Sequence edits to a minibinder against an MmcQ/YjbR family protein

The target is an MmcQ/YjbR family DNA-binding protein from Actinomycetota: MTDTRAPPRPNDENDVVLGTAIETRIRQLALSFPETYEDHPWGDFPVFKVGANKVFAWLTVEPKAVQLTLKLTAEEREVAHLLPYVSVARYVGRYGWITATVTDEETLTAALEWLRESYWLKAPASVREAAWV

The starting design is a 92-residue minibinder: SKLLKKLMKLMKRLRKLQKKLKKAIENGESSDSESGGGVSYKDYKDIKKIYKKYEKEAKKVKGDDKEDLKEMLFMIKYTLKDFKKLLDKYLQ

Here is the predicted structure of the unmutated complex.
Amino acid sequence: MTDTRAPPRPNDENDVVLGTAIETRIRQLALSFPETYEDHPWGDFPVFKVGANKVFAWLTVEPKAVQLTLKLTAEEREVAHLLPYVSVARYVGRYGWITATVTDEETLTAALEWLRESYWLKAPASVREAAWV
Amino acid sequence: SKLLKKLMKLMKRLRKLQKKLKKAIENGESSDSESGGGVSYKDYKDIKKIYKKYEKEAKKVKGDDKEDLKEMLFMIKYTLKDFKKLLDKYLQ
């Protein structure tokens, strides 16, 4: 077992920055897709849309986490629900939406892949063609 | 589509009423059997009427927007049910 007498500890008081850092990473990818934009139609949290008001994700920020809600295919969500940080989305779970609790690089990597899948599912066919360039 | 935009606006209106009601409950504001805290069963009935109109319109829509409309309608339906439950609890 390794010796846990570690070097000086990092400043743990930056927990809010960590959640906002995760949010920044997610926002960057969400807005990199063709014809996407951010809106706040339902309150104090971002909703990511493509084309004419088609929602493909939304998130809420916590001090050490982001709760990211997005849509997956039946095959993808079956696999996703094996993971402890994935739950059925409130209200729209029957339409294939999941919520991921994103806390670290591992969970962020999975979430970013799912964000791409959700965008693909929701984008109109003409917009999806632009995404392959 | 225009209908998706209308559903987004209806949801926004519903969430504003829900927030107003929750704040009134937190503040301990008094109520009667029909209204309190600036919200009423009339607000619920008005939104439900608009929801049913849009639900009917959505049945006529074909193509890419159909599933998006179903998702939004379902979100509004359950948010409206939660609002009514809160009204029932608060107003008796």

The site combines the target's aromatic Trp42, Trp58, Tyr91, Tyr95 and Trp97 with its basic Lys49, Lys54, Lys71, Arg90, Arg94 and Lys122. The binder faces it with helices 1 and 3, and every edit names a binder residue. All structures are modelled, and their binding effects are predicted rather than measured.

Mutant 1 applies p.Met11Lys, p.Arg15Lys and p.Thr79Gln to the starting design. Met11 and Arg15 in helix 1 rest against target Trp42, while Thr79 in helix 3 grazes target Tyr91. Predicted affinity falls sharply. The model finds no reliable pose, possibly because a charge at position 11 is a poor cover for the tryptophan ring.

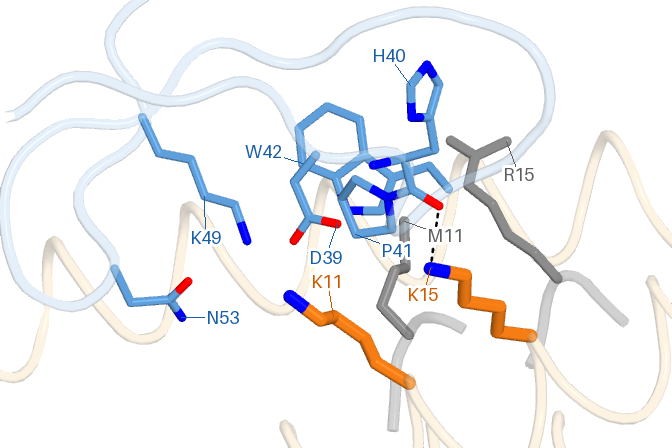
p.Met11Lys and p.Arg15Lys near target Pro41 and Trp42, with old side chains gray, new ones orange and target residues blue. Each close-up shows one of several predicted models, with close polar atoms joined by dashes; the text follows the consensus of the predictions, so the two can differ.

Mutant 2 carries p.Lys70Arg, p.Glu71Lys and p.Phe74Met in helix 3. All the original residues touch target Tyr95, and Glu71 also forms salt bridges with target Lys71 and Lys122 and a hydrogen bond with target Trp97. By the model, this mutant is far less likely to bind. It cannot be placed with confidence, and repulsion between the new lysine and the target's lysines is a plausible cause.

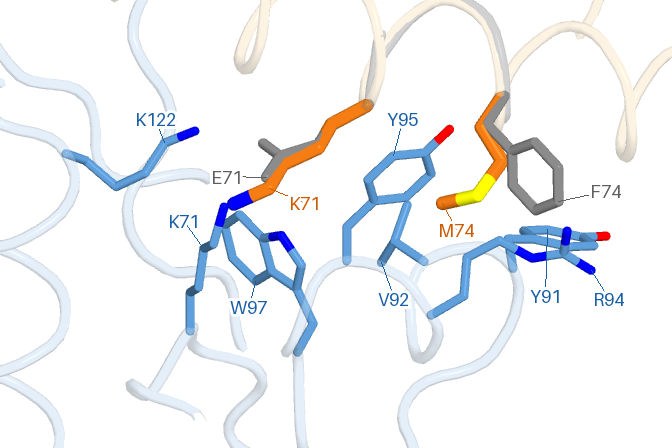
p.Glu71Lys and p.Phe74Met overlaid on the earlier pose, near target Lys71, Tyr95 and Lys122.

Mutant 3 combines p.Asp65Pro, p.Glu71Asp and p.Phe74Lys. Early in helix 3, Asp65 pairs with target Lys54; Glu71 bridges target Lys71 and Lys122, and Phe74 lies against target Tyr91, Arg94 and Tyr95. The result is a large predicted loss. No dependable pose emerges, perhaps because removing one acid, shortening another and adding a lysine weakens the match to a basic surface.

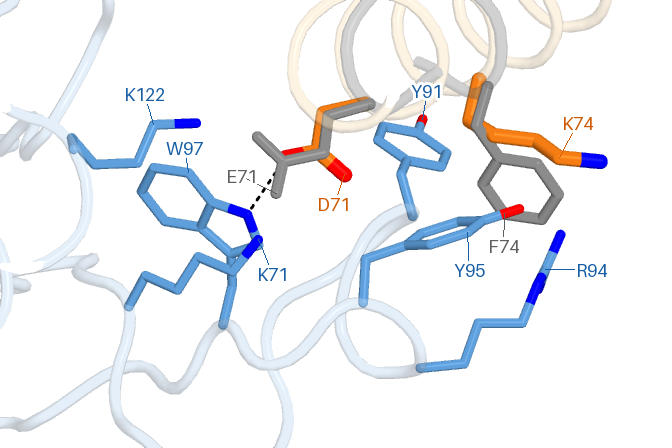
p.Glu71Asp and p.Phe74Lys with target Lys71, Arg94, Tyr95 and Lys122.

Mutant 4 introduces p.Glu26Lys, p.Asp68Pro and p.Thr79Gly. Glu26 in helix 1 has no stable partner, Asp68 in helix 3 pairs with target Lys54 and Lys122, and Thr79 skims target Tyr91. The mutant comes out behind in the prediction. The binder docks differently, with Pro68 brushing target Asn53 and Gly79 brushing target Trp42. Lost salt bridges may contribute, as may the tendency of proline and glycine to destabilize helices.

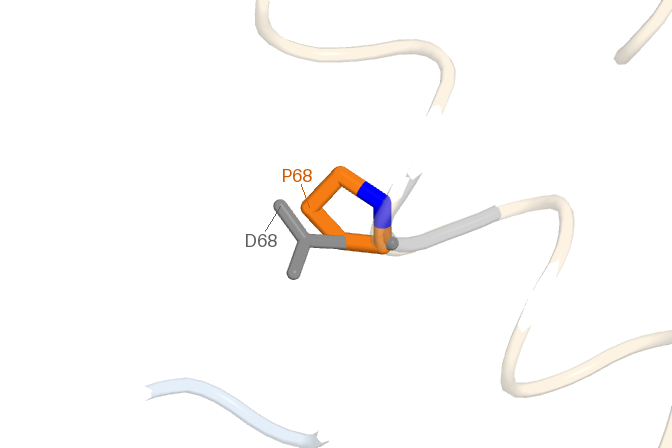
p.Asp68Pro, with the earlier binder overlaid on the mutant's pose.

In mutant 5, p.Asp65Tyr, p.Asp68Thr and p.Glu71Phe replace acids that together engage target Lys54, Lys71 and Lys122. Predicted affinity drops steeply. The model settles on no convincing pose, which suggests that these lysines need negatively charged partners.

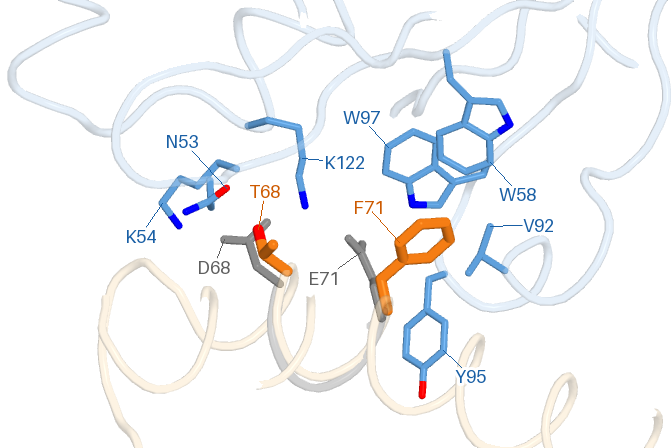
p.Glu71Phe and p.Asp68Thr overlaid on the earlier pose, near target Lys54, Trp97 and Lys122.

Mutant 6, still built on the starting design, carries p.Lys12Tyr, p.Phe74Ser and p.Thr79Ser. Lys12 in helix 1 contacts target Pro41, Phe74 covers target Tyr91, Arg94 and Tyr95, and Thr79 just reaches Tyr91. A large predicted gain makes this the current lead, with all three edits carried forward. Tyr12 spans target Pro41 and Trp42, Ser74 hydrogen-bonds to the backbone of target Tyr91, and Ser79 sits against that tyrosine. Added aromatic surface and a closer fit of helix 3 could both help, but no edit can be credited alone.

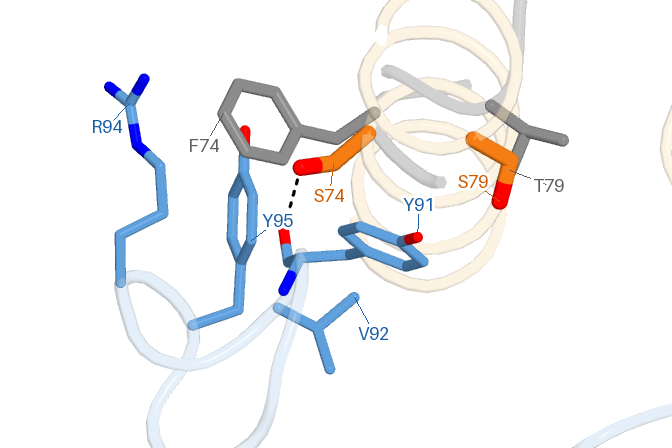
p.Phe74Ser and p.Thr79Ser beside target Tyr91, Arg94 and Tyr95.

Mutant 7 makes the single edit p.Met8Asp in helix 1, where methionine lies among target Pro41, Trp42, Lys49 and Asn53. Predicted affinity rises sharply, and this becomes the current lead. Asp8 still contacts target Pro41 and Trp42, and adds a salt bridge to Lys49 and hydrogen bonds to Trp42 and Asn53. Satisfying these polar groups apparently outweighs the like charge of nearby target Asp39.

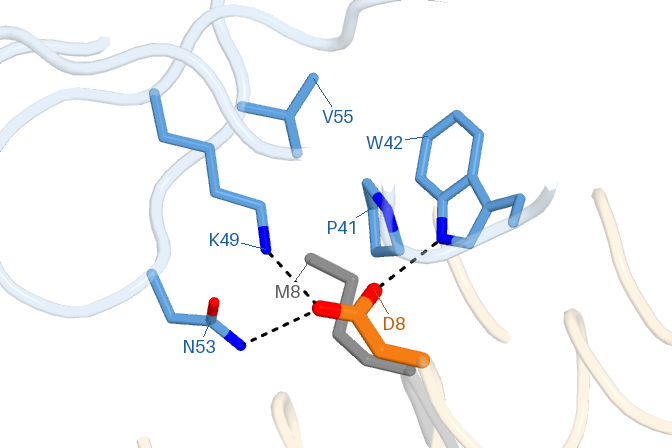
p.Met8Asp among target Pro41, Trp42, Lys49 and Asn53.

Mutant 8 combines p.Leu4Val, p.Tyr78Phe and p.Asp82Glu. Leu4 in helix 1 touches target Asn53. Late in helix 3, Tyr78 lies on target Tyr91 and hydrogen-bonds to Arg94, while Asp82 bonds with target Arg90 and Tyr91. The prediction puts the mutant far behind the current lead. Val4 scarcely reaches its partner, Phe78 lacks the hydrogen bond, and Ser74 leaves target Tyr95. Glu82 retains the bonds, though its extra length may shift the helix.

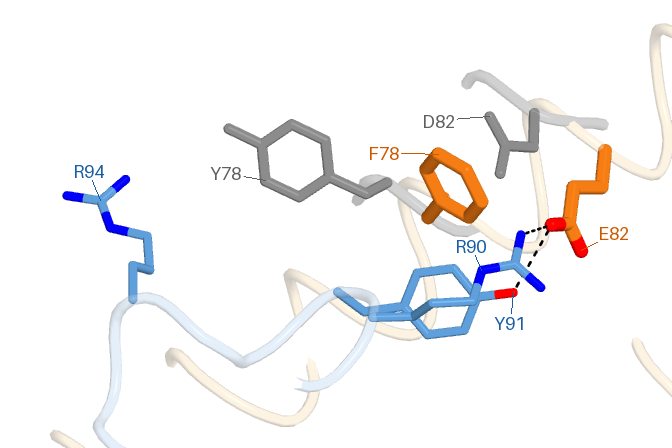
p.Asp82Glu and p.Tyr78Phe beside target Arg90, Tyr91 and Arg94.

Mutant 9 has only p.Tyr78Trp, enlarging the ring that meets target Tyr91 and Arg94. Predicted affinity is essentially unchanged, and the edit is not kept. Trp78 contacts target Tyr91 alone, so the bond to Arg94 appears dispensable and is unlikely to explain mutant 8 by itself.

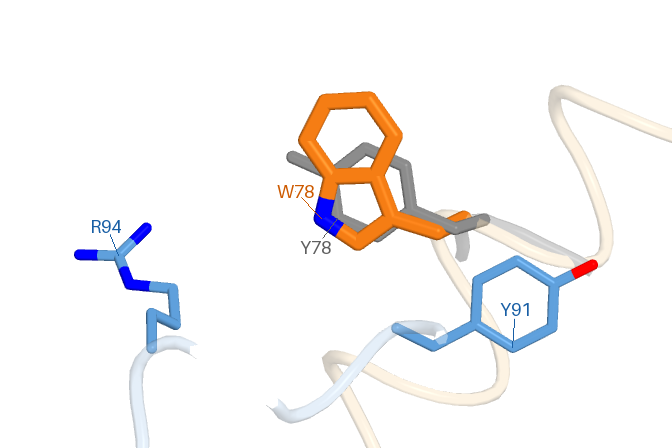
p.Tyr78Trp with target Tyr91 and Arg94.

Mutant 10 brings p.Ser1Thr, p.Asp8Ala and p.Lys70Ser. The terminal Ser1 brushes target Ala52 and Asn53, Asp8 bonds with target Trp42, Lys49 and Asn53, and Lys70 leans on target Tyr95. The predicted loss is large. Ser70 preserves its contact, but Thr1 has no steady partner, Ala8 makes only glancing contacts, and Leu4 leaves target Asn53. Given mutant 7, removal of the carboxylate at position 8 is the likeliest cause.

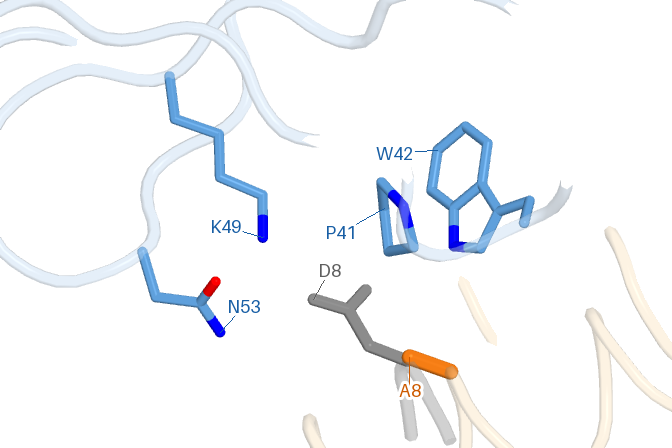
p.Asp8Ala near target Trp42, Lys49 and Asn53.

Mutant 11 carries p.Tyr12Lys, p.Asp68Pro and p.Ser74Ala. Tyr12 covers the target loop from Pro41 to Gly43, Asp68 pairs with target Lys54 and Lys122, and Ser74 hydrogen-bonds to target Tyr91 and Arg94. The model rates it less likely to bind. Each new residue keeps some packing, but those polar bonds disappear, as does the backbone bond from binder Asp64 to target Lys54. The cost may be shared among the edits.

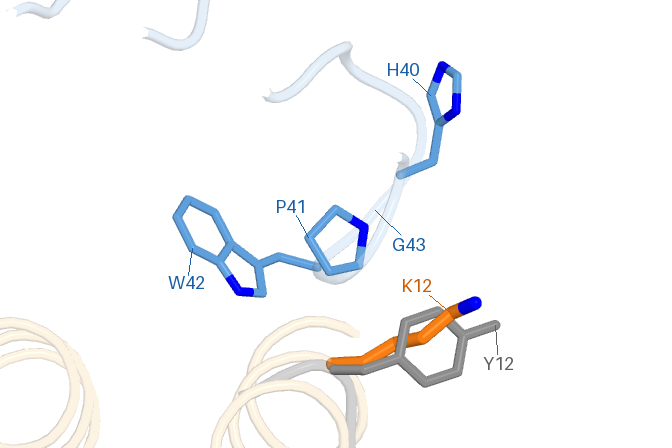
p.Tyr12Lys beside target Pro41, Trp42 and Gly43.

Mutant 12 introduces p.Arg15Lys, p.Asp65Thr and p.Glu71Asp. Arg15 bonds to the backbone of target Trp42 and touches Phe45, while Asp65 and Glu71 pair with target lysines. Predicted affinity falls a long way. Lys15 keeps only its packing against target Trp42, and Thr65 forms no salt bridge. Asp71 holds its bridges but loses target Tyr95, and the Ser74 bond moves from the backbone of target Tyr91 to Val92. The shorter side chains may disturb the fit even where charge is conserved.

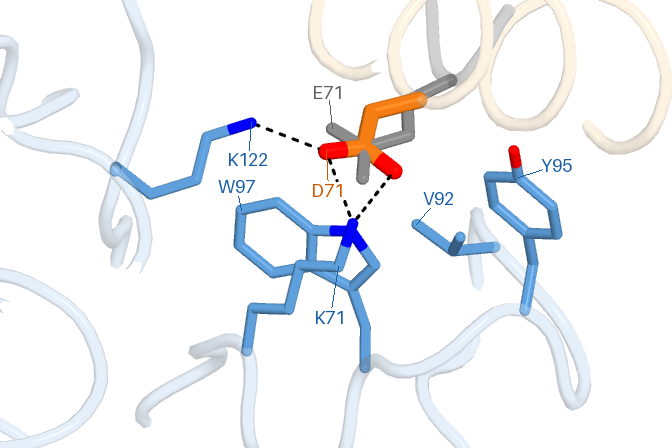
p.Glu71Asp among target Lys71, Tyr95, Trp97 and Lys122.

In mutant 13, p.Lys70Phe, p.Tyr78Ile and p.Asp82Asn alter residues facing target Tyr95, Tyr91 and Arg90, respectively. It is much less likely to bind, by the model. Phe70 and Ile78 still touch their tyrosines, but Asn82 makes only faint contact, and binder Ser74 and Ser79 lose packing. The missing salt bridge to target Arg90 probably contributes.

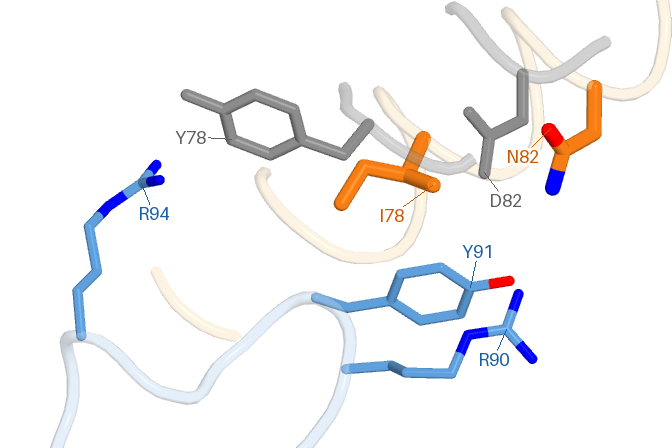
p.Asp82Asn and p.Tyr78Ile near target Arg90, Tyr91 and Arg94.

Mutant 14 makes p.Ser79Met, where serine sits against target Tyr91. It comes out level in the prediction and is not adopted. Met79 keeps the contact and binder Met75 joins it, suggesting room for bulk here but little reward.

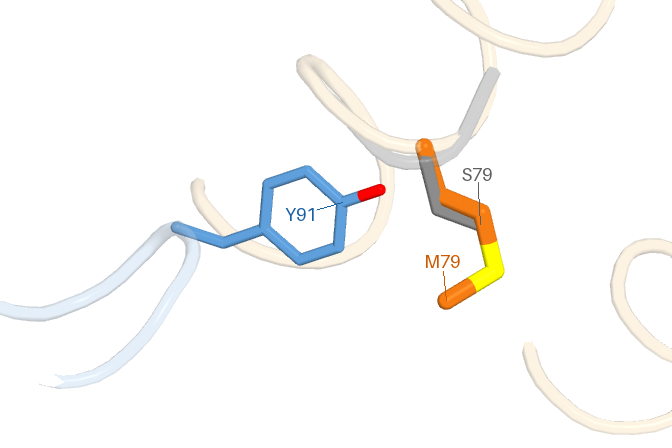
p.Ser79Met beside target Tyr91.

Mutant 15 makes p.Met72Phe in helix 3, where methionine presses against target Trp42. The edit brings a predicted loss. Phe72 still meets the tryptophan and Met75 gains target Tyr91, but Asp8 no longer packs against Trp42. A rigid ring may fit here less well than flexible methionine.

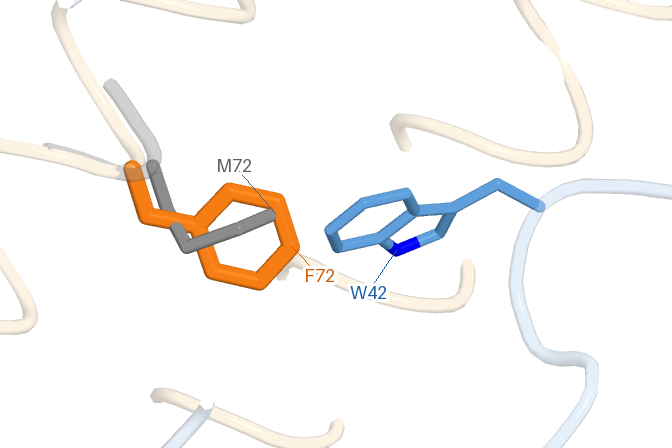
p.Met72Phe beside target Trp42.

Mutant 16 combines p.Met11Tyr, p.Tyr78Asn and p.Ser79Gly. Met11 contacts target Trp42, and Tyr78 and Ser79 both meet target Tyr91. Predicted affinity holds about steady, so the current lead stays. Tyr11 still covers target Trp42, and Asn78 bonds to the backbone of target Tyr91, which Gly79 hardly reaches. Binder Leu4 loses its packing and Asp65 its salt bridge, perhaps offset by the new bond and by Asp8 moving away from target Asp39.

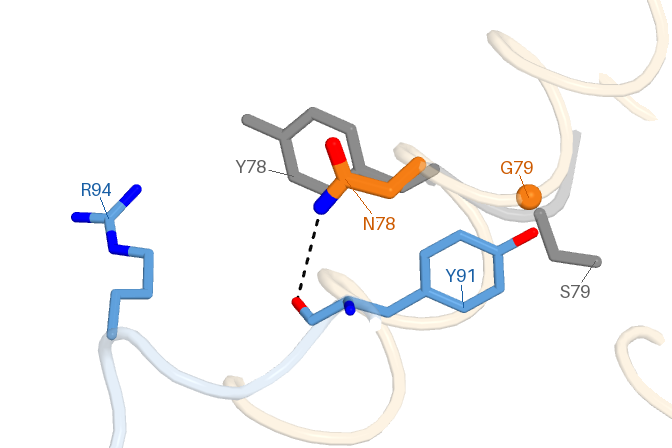
p.Tyr78Asn and p.Ser79Gly with target Tyr91 and Arg94.

The best design overall is mutant 7, which carries p.Met8Asp, p.Lys12Tyr, p.Phe74Ser and p.Thr79Ser. Its interface is modelled with confidence, and it comes out far ahead of the start in the prediction.

Its sequence is: SKLLKKLDKLMYRLRKLQKKLKKAIENGESSDSESGGGVSYKDYKDIKKIYKKYEKEAKKVKGDDKEDLKEMLSMIKYSLKDFKKLLDKYLQ

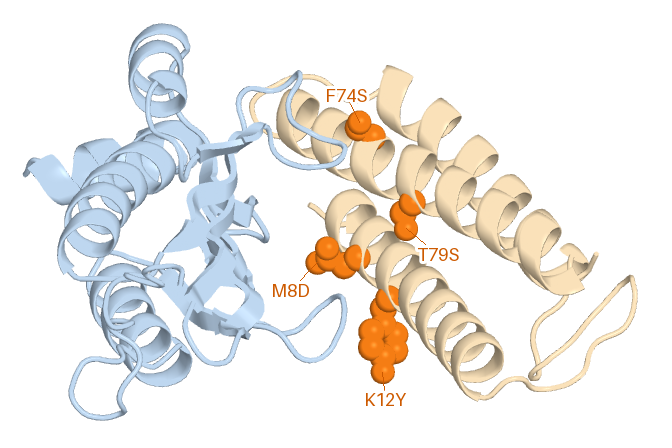
The final complex, with the target pale blue, the binder pale orange and side chains that differ from the start as orange spheres.

The predictions favor a binder that surrounds target Trp42 and offers acids to the basic residues of the site. On binder helix 1, the clearest preference is aspartate at position 8, facing target Lys49, accompanied by methionine or tyrosine at 11, Tyr12 and Arg15. On helix 3, methionine is preferred to phenylalanine at 72, and the unedited Met75 supplies nonpolar contact with target Trp42, Trp58 and Val92. Binder Asp68 and Glu71, assisted by Asp65, meet the target lysines, Asp82 meets target Arg90, and a small, polar Ser74 reaches the target backbone, although the evidence for these comes from combined edits. Positions 78 and 79 accept varied side chains. The predictions disfavor designs that remove or reverse the acids at 8, 68, 71 or 82, change their length at 71 or 82, or put proline into helix 3.